The binder covers a mostly helical patch on an ArsR family transcriptional regulator from Halobacteria. One helix of the target, bearing polar and aromatic side chains, runs through the middle of the site, with the loop before it and a few neighbouring residues around the edges.

Target sequence: MSNQLPLRPSIEHTPQSRSALVLGDEESTAVLESLAPETARKILSTLADRPATASDVADRVDTSVQNAHYHLSKLRDADLVTDAGTWYSSKGKEMTVYALTSNRLELRIGTGESATSTPTDRLRAPNSPSCNTTGD

Starting minibinder: GKKISAEEFADLLANNGEEAKEIIEEMGDEEIAKNFKENFDKIMDAYFGKNAGDEEEDEELNELLLKAHAAKDKDPKLFAKYFKQAIKKILESN

All structures and binding verdicts here come from computer predictions, with nothing measured.

The binder lays its fourth and fifth helices, and the loop between them, across this patch. Each round makes one substitution in the template, meaning the best design so far, and is judged against it.

Round 1 is N62E, in the binder's fifth helix. Asn62 rests against the target's His69 and hydrogen-bonds to the backbone of its Tyr70. Predicted affinity is much lower. Glutamate still meets His69 and bonds to the target's Ser73, but the backbone bond is gone, probably because a carboxylate cannot donate a hydrogen bond as an amide can.

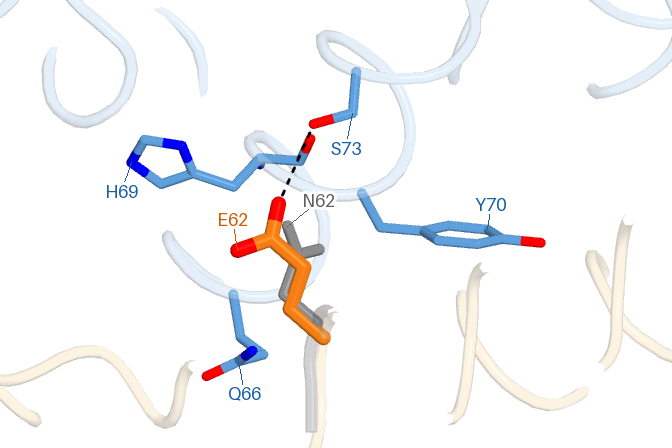
N62E near the target's Gln66, His69, Tyr70 and Ser73, with the old side chain gray, the new one orange and target residues blue. In every panel, a dashed line is a polar contact in that particular model; the text goes by what most predictions agree on, which may be fewer bonds.

Round 2 tries A52K in the binder's loop, where alanine lies against the target's Asp62 and Thr63. Predicted binding is improved, and this becomes the template. Lysine keeps both contacts, reaches the target's Ser64 and forms a salt bridge with Asp62. Pairing with that acid is the likely source of the gain.

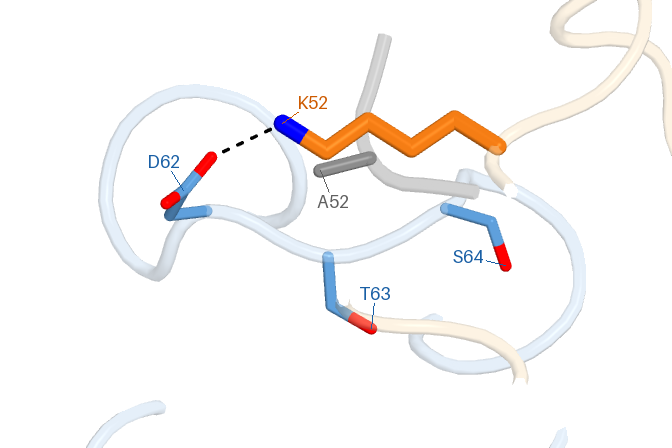
A52K beside the target's Asp62, Thr63 and Ser64.

In round 3, L66K replaces a fifth-helix leucine that sits on the target's Tyr70 and Ser73. The result is a far lower predicted affinity. Lysine finds no lasting partner, and the binder also loses Phe48's contacts with the target's Ser64 and Asn62's backbone bond to Tyr70. Putting a charge in this nonpolar contact seems to unsettle the wider interface.

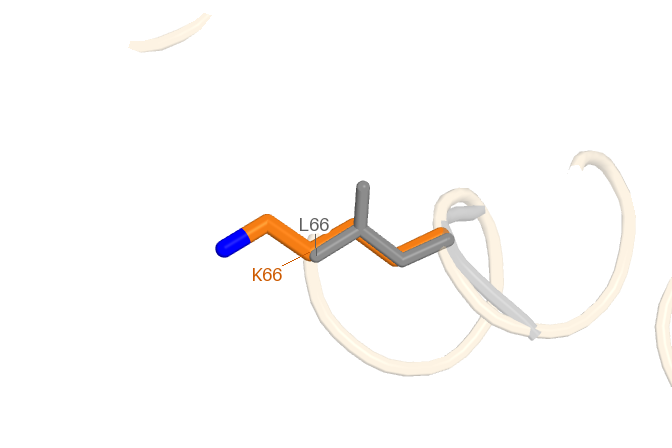
L66K, with the old binder laid onto the new pose and no target residue near enough to draw.

Round 4 makes F48E in the fourth helix. Phe48 lies across the target's Ser64, Gln66 and Asn67, and shares a backbone hydrogen bond with Ser64. Predicted binding is sharply reduced. The variant cannot be placed reliably on the target, so its contacts are unknown. Presumably a small, charged group cannot replace the ring's broad, flat surface.

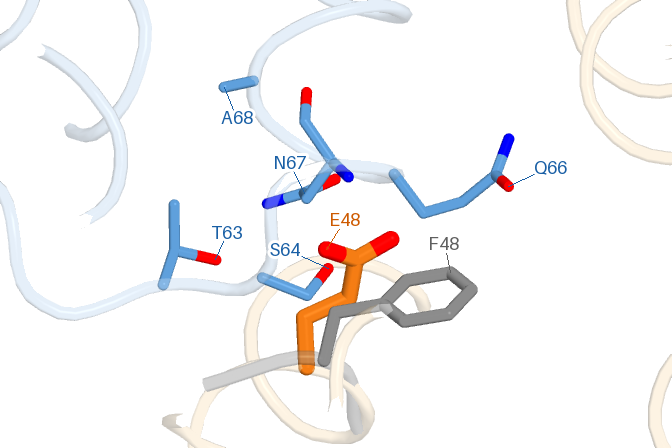
F48E laid onto the earlier pose, near the target's Thr63, Ser64, Gln66, Asn67 and Ala68.

L61P, in round 5, changes a leucine early in the fifth helix that leans on the target's Gln66. Predicted affinity falls a long way, and no trustworthy binding arrangement emerges. Proline lacks leucine's reach and has no backbone NH, so it may both remove the contact and distort the helix.

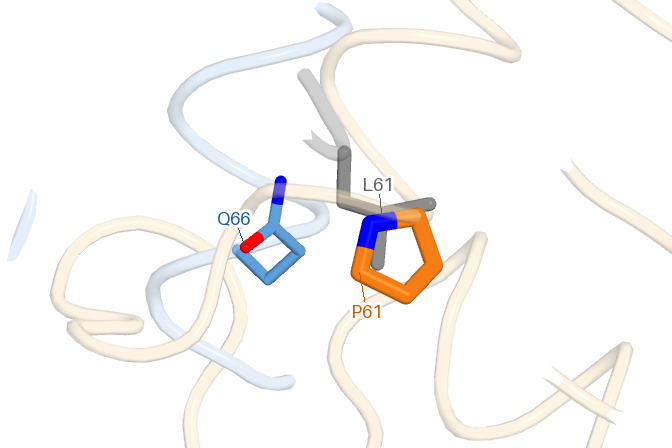
L61P laid onto the earlier pose, next to the target's Gln66.

Round 6 is L65I, one helical turn further on, where the binder's leucine presses against the target's Tyr70. Predicted binding is greatly reduced. Isoleucine still touches the tyrosine, but its surroundings shift. The binder's Phe40 and Met44 move onto that ring, Phe48 trades its close fit on the target's Ser64 for a backbone bond, and Asn62 loses its bonds to the target's Tyr70 and Ser73. Branching next to the backbone plausibly suits both the helix and the available space less well.

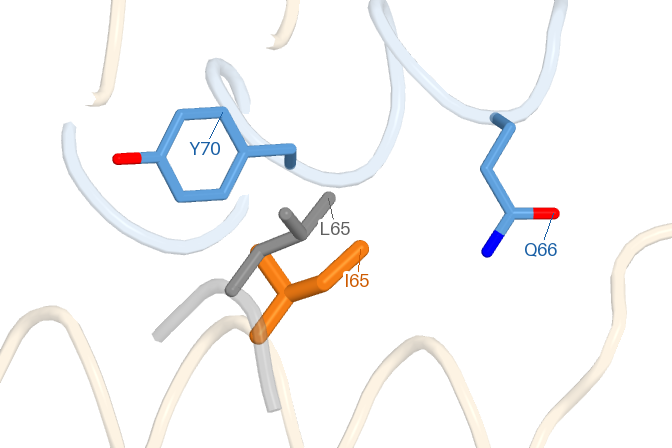
L65I with the target's Gln66 and Tyr70.

Round 7 tests F40E, at a fourth-helix phenylalanine that only grazes the target's Tyr70. Predicted affinity is far lower, with no dependable model of the complex. So small a contact does not explain the loss. The ring may instead help hold the binder's own helices in place.

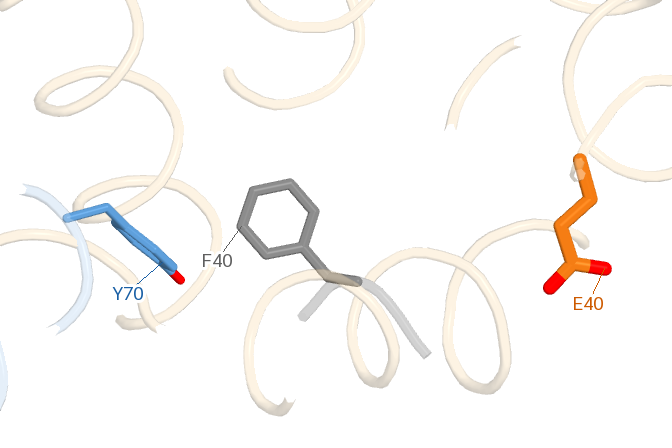
F40E laid onto the earlier pose, near the target's Tyr70.

Round 8 returns to the binder's Leu61, the neighbour of the target's Gln66, with L61F. The variant has a much lower predicted affinity. Phenylalanine also touches Gln66, so the contacts offer no explanation. Taken with the proline result, this suggests that leucine's particular size and shape matter here.

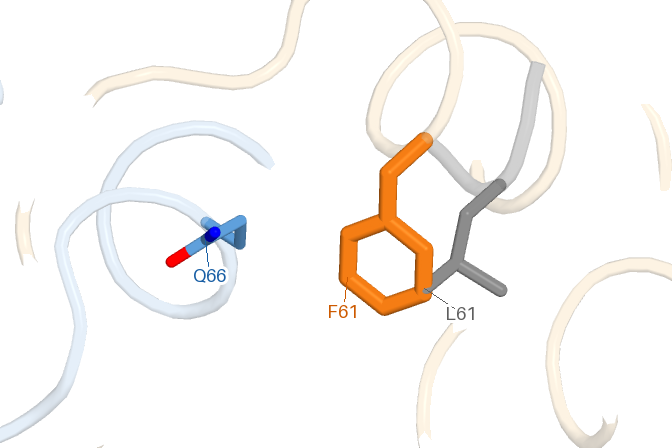
L61F beside the target's Gln66.

In round 9 the substitution is D41W. Asp41, in the fourth helix, nestles against the target's Pro37 and Tyr70, hydrogen-bonds to that tyrosine and makes a salt bridge with the target's Lys74. Predicted binding is heavily reduced, and the variant's placement is too uncertain to read. Tryptophan gives up the negative charge and probably crowds the site as well.

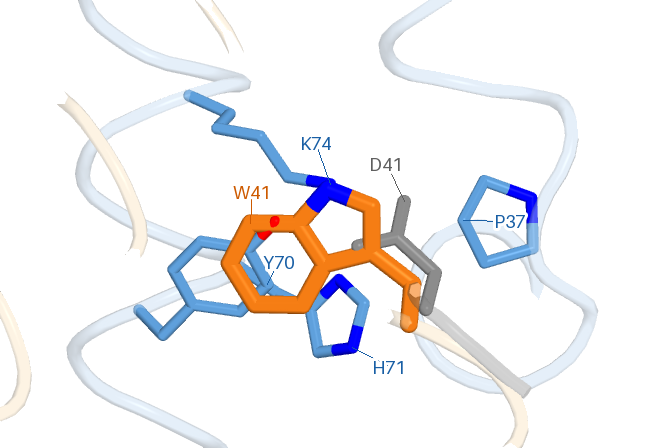
D41W laid onto the earlier pose, among the target's Pro37, Tyr70, His71 and Lys74.

Round 10 brings D45E, on the same helix. Asp45 hydrogen-bonds to the target's Thr39, Asn67 and His71. Predicted affinity comes out much lower. Glutamate keeps only the His71 bond, while the binder's Asp41 slips off the target's Pro37 and its Asp58 loses a backbone bond to Gln66. A like-charge pairing between the binder's Asp73 and the target's Glu33 also disappears, without making up the loss. The extra methylene probably pushes the carboxylate past the spot where it can serve all its partners.

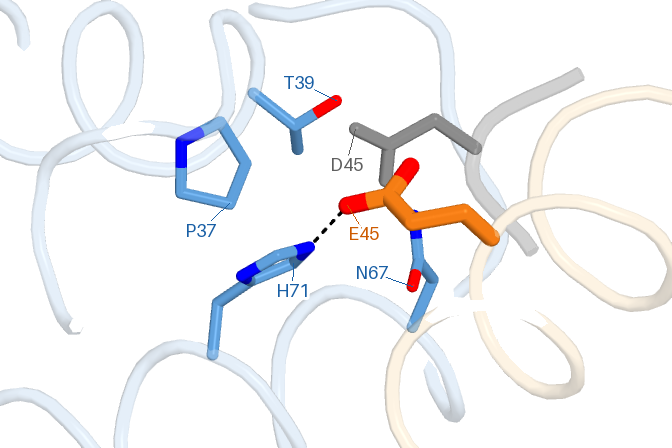
D45E with the target's Pro37, Thr39, Asn67 and His71.

Round 11 is L65V, again at the binder leucine that rests on the target's Tyr70. Predicted binding is reduced by a wide margin, and the complex cannot be modelled with confidence. Valine is shorter than isoleucine but branches at the same carbon, which supports the idea that this position prefers leucine's shape.

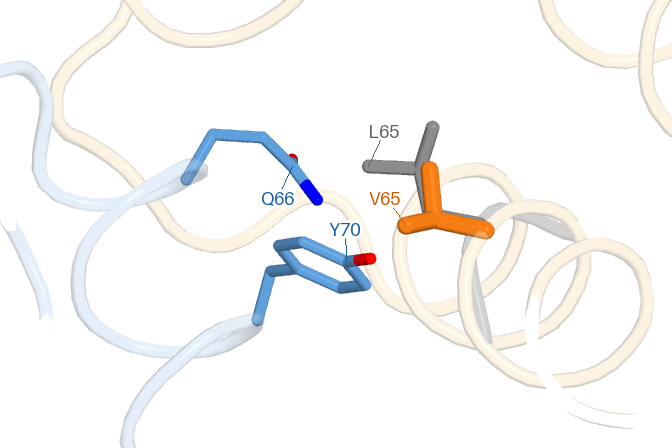
L65V laid onto the earlier pose, near the target's Gln66 and Tyr70.

Round 12 makes D54P in the loop. Asp54 shares a backbone bond with the target's Val65 in the starting design, but has no consistent target contact in the current template. Predicted affinity is higher, so the substitution joins A52K in the template. Proline merely brushes Val65, while the binder's Glu56 gains a salt bridge to the target's Lys93. The benefit may be indirect, with a stiffer loop holding Glu56 in position.

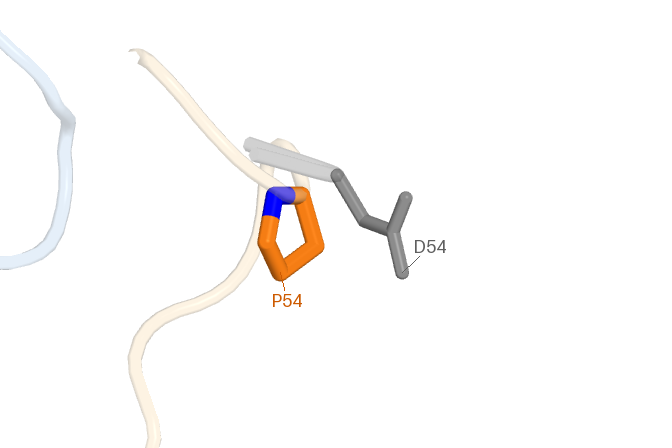
D54P, with no target residue close enough to be shown.

D41T, in round 13, revisits the binder aspartate that meets the target's Pro37, Tyr70 and Lys74. Predicted binding is strongly reduced. Threonine keeps the Pro37 and Tyr70 contacts, but offers Lys74 only a neutral hydrogen bond. The binder also loses Glu56's bridge to Lys93 and Asn62's bond to Ser73. Since both bulky tryptophan and compact threonine fare badly, the missing charge is the likeliest shared cause.

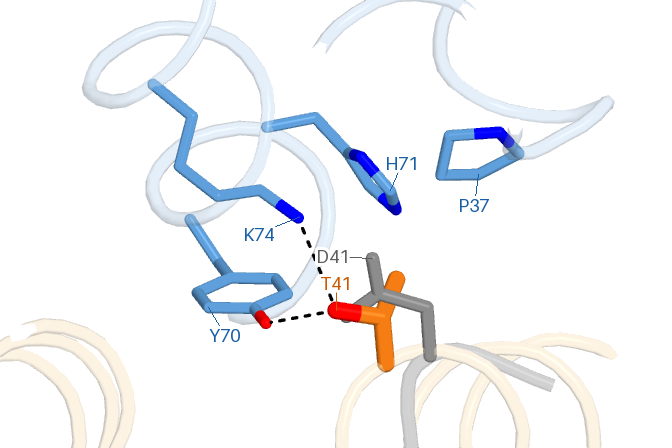
D41T among the target's Pro37, Tyr70, His71 and Lys74.

Round 14 tries E57P, at a loop glutamate lying along the target's Gln66 and His69. Predicted binding is improved, and the template takes on this substitution too. Proline keeps both contacts and adds the target's Val65. The binder's Glu59 now touches and hydrogen-bonds to the target's His69, though Lys52 leaves Ser64. A compact nonpolar residue seems to suit the surface by Val65 better than an acid does.

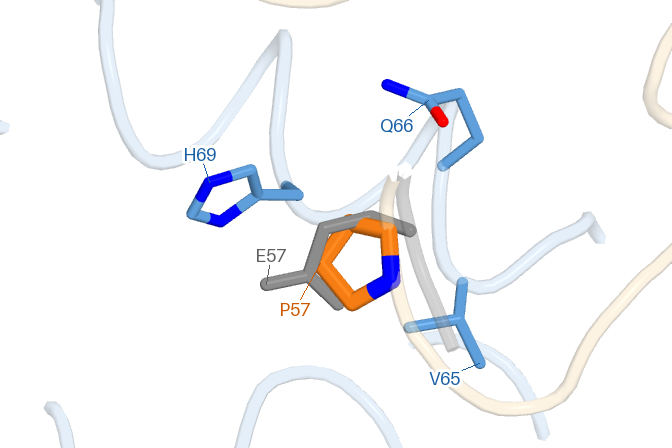
E57P against the target's Val65, Gln66 and His69.

Round 15 is E55L, at a loop position that only skims the target's Val65. Predicted binding is essentially unchanged, and the template keeps its glutamate. Leucine makes the same glancing contact, which suggests that this side chain contributes little to the interface.

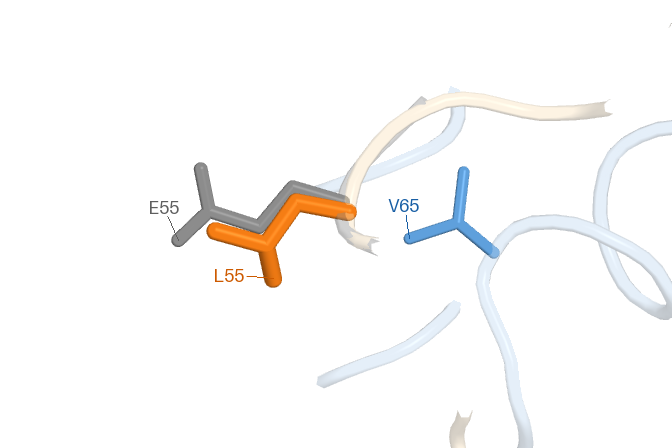
E55L near the target's Val65.

In round 16, P57V replaces the binder proline that sits against the target's Val65, Gln66 and His69. Predicted affinity stays about level, so the proline remains. Valine holds Val65 and His69 but not Gln66, and the binder's Glu56 and Glu59 fit less closely against Lys93 and His69, respectively. Valine's comparable showing suggests that a small nonpolar side chain matters more here than proline's rigidity.

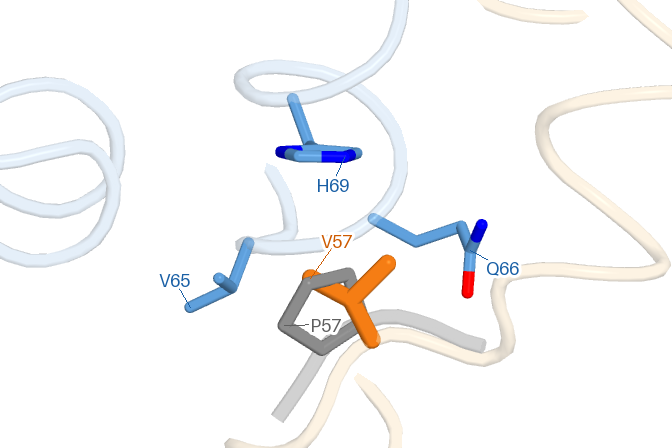
P57V with the target's Val65, Gln66 and His69.

The best design overall carries A52K, D54P and E57P, all in the loop between the two contacting helices. Its interface is modelled with confidence, and its predicted affinity is far higher than that of the starting design.

Final sequence: GKKISAEEFADLLANNGEEAKEIIEEMGDEEIAKNFKENFDKIMDAYFGKNKGPEEPDEELNELLLKAHAAKDKDPKLFAKYFKQAIKKILESN

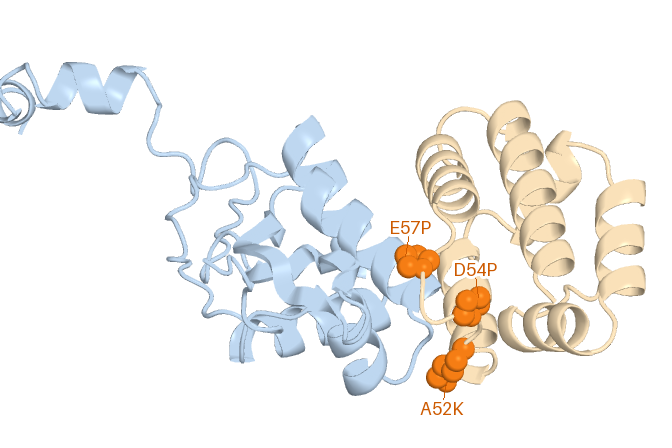
The whole final complex, with the target pale blue, the binder pale orange and the side chains that differ from the start as orange spheres.

For this target, the predictions favor a closely fitted pair of helices joined by a more adaptable loop. On the binder's fourth helix, they favor aspartate at 41 for the target's Tyr70 and Lys74, and aspartate at 45, short enough to bond with Thr39, Asn67 and His71. Phe48 covers the target's Ser64, Gln66 and Asn67, and Phe40 is worth keeping despite its slight contact. On the fifth helix, they favor leucines at 61, 65 and 66 against the target's Gln66, Tyr70 and Ser73, with asparagine at 62 to bond to the Tyr70 backbone.

In the loop, the predictions favor lysine at 52 opposite the target's Asp62, proline at 54, which may help Glu56 reach the target's Lys93, and proline or valine at 57 against its Val65 and His69. Position 55 accepts either glutamate or leucine. The changes to avoid are new charges at binder positions 40, 48, 62 and 66, loss of the charge at 41, a longer acid at 45, proline or phenylalanine at 61, and branching next to the backbone at 65.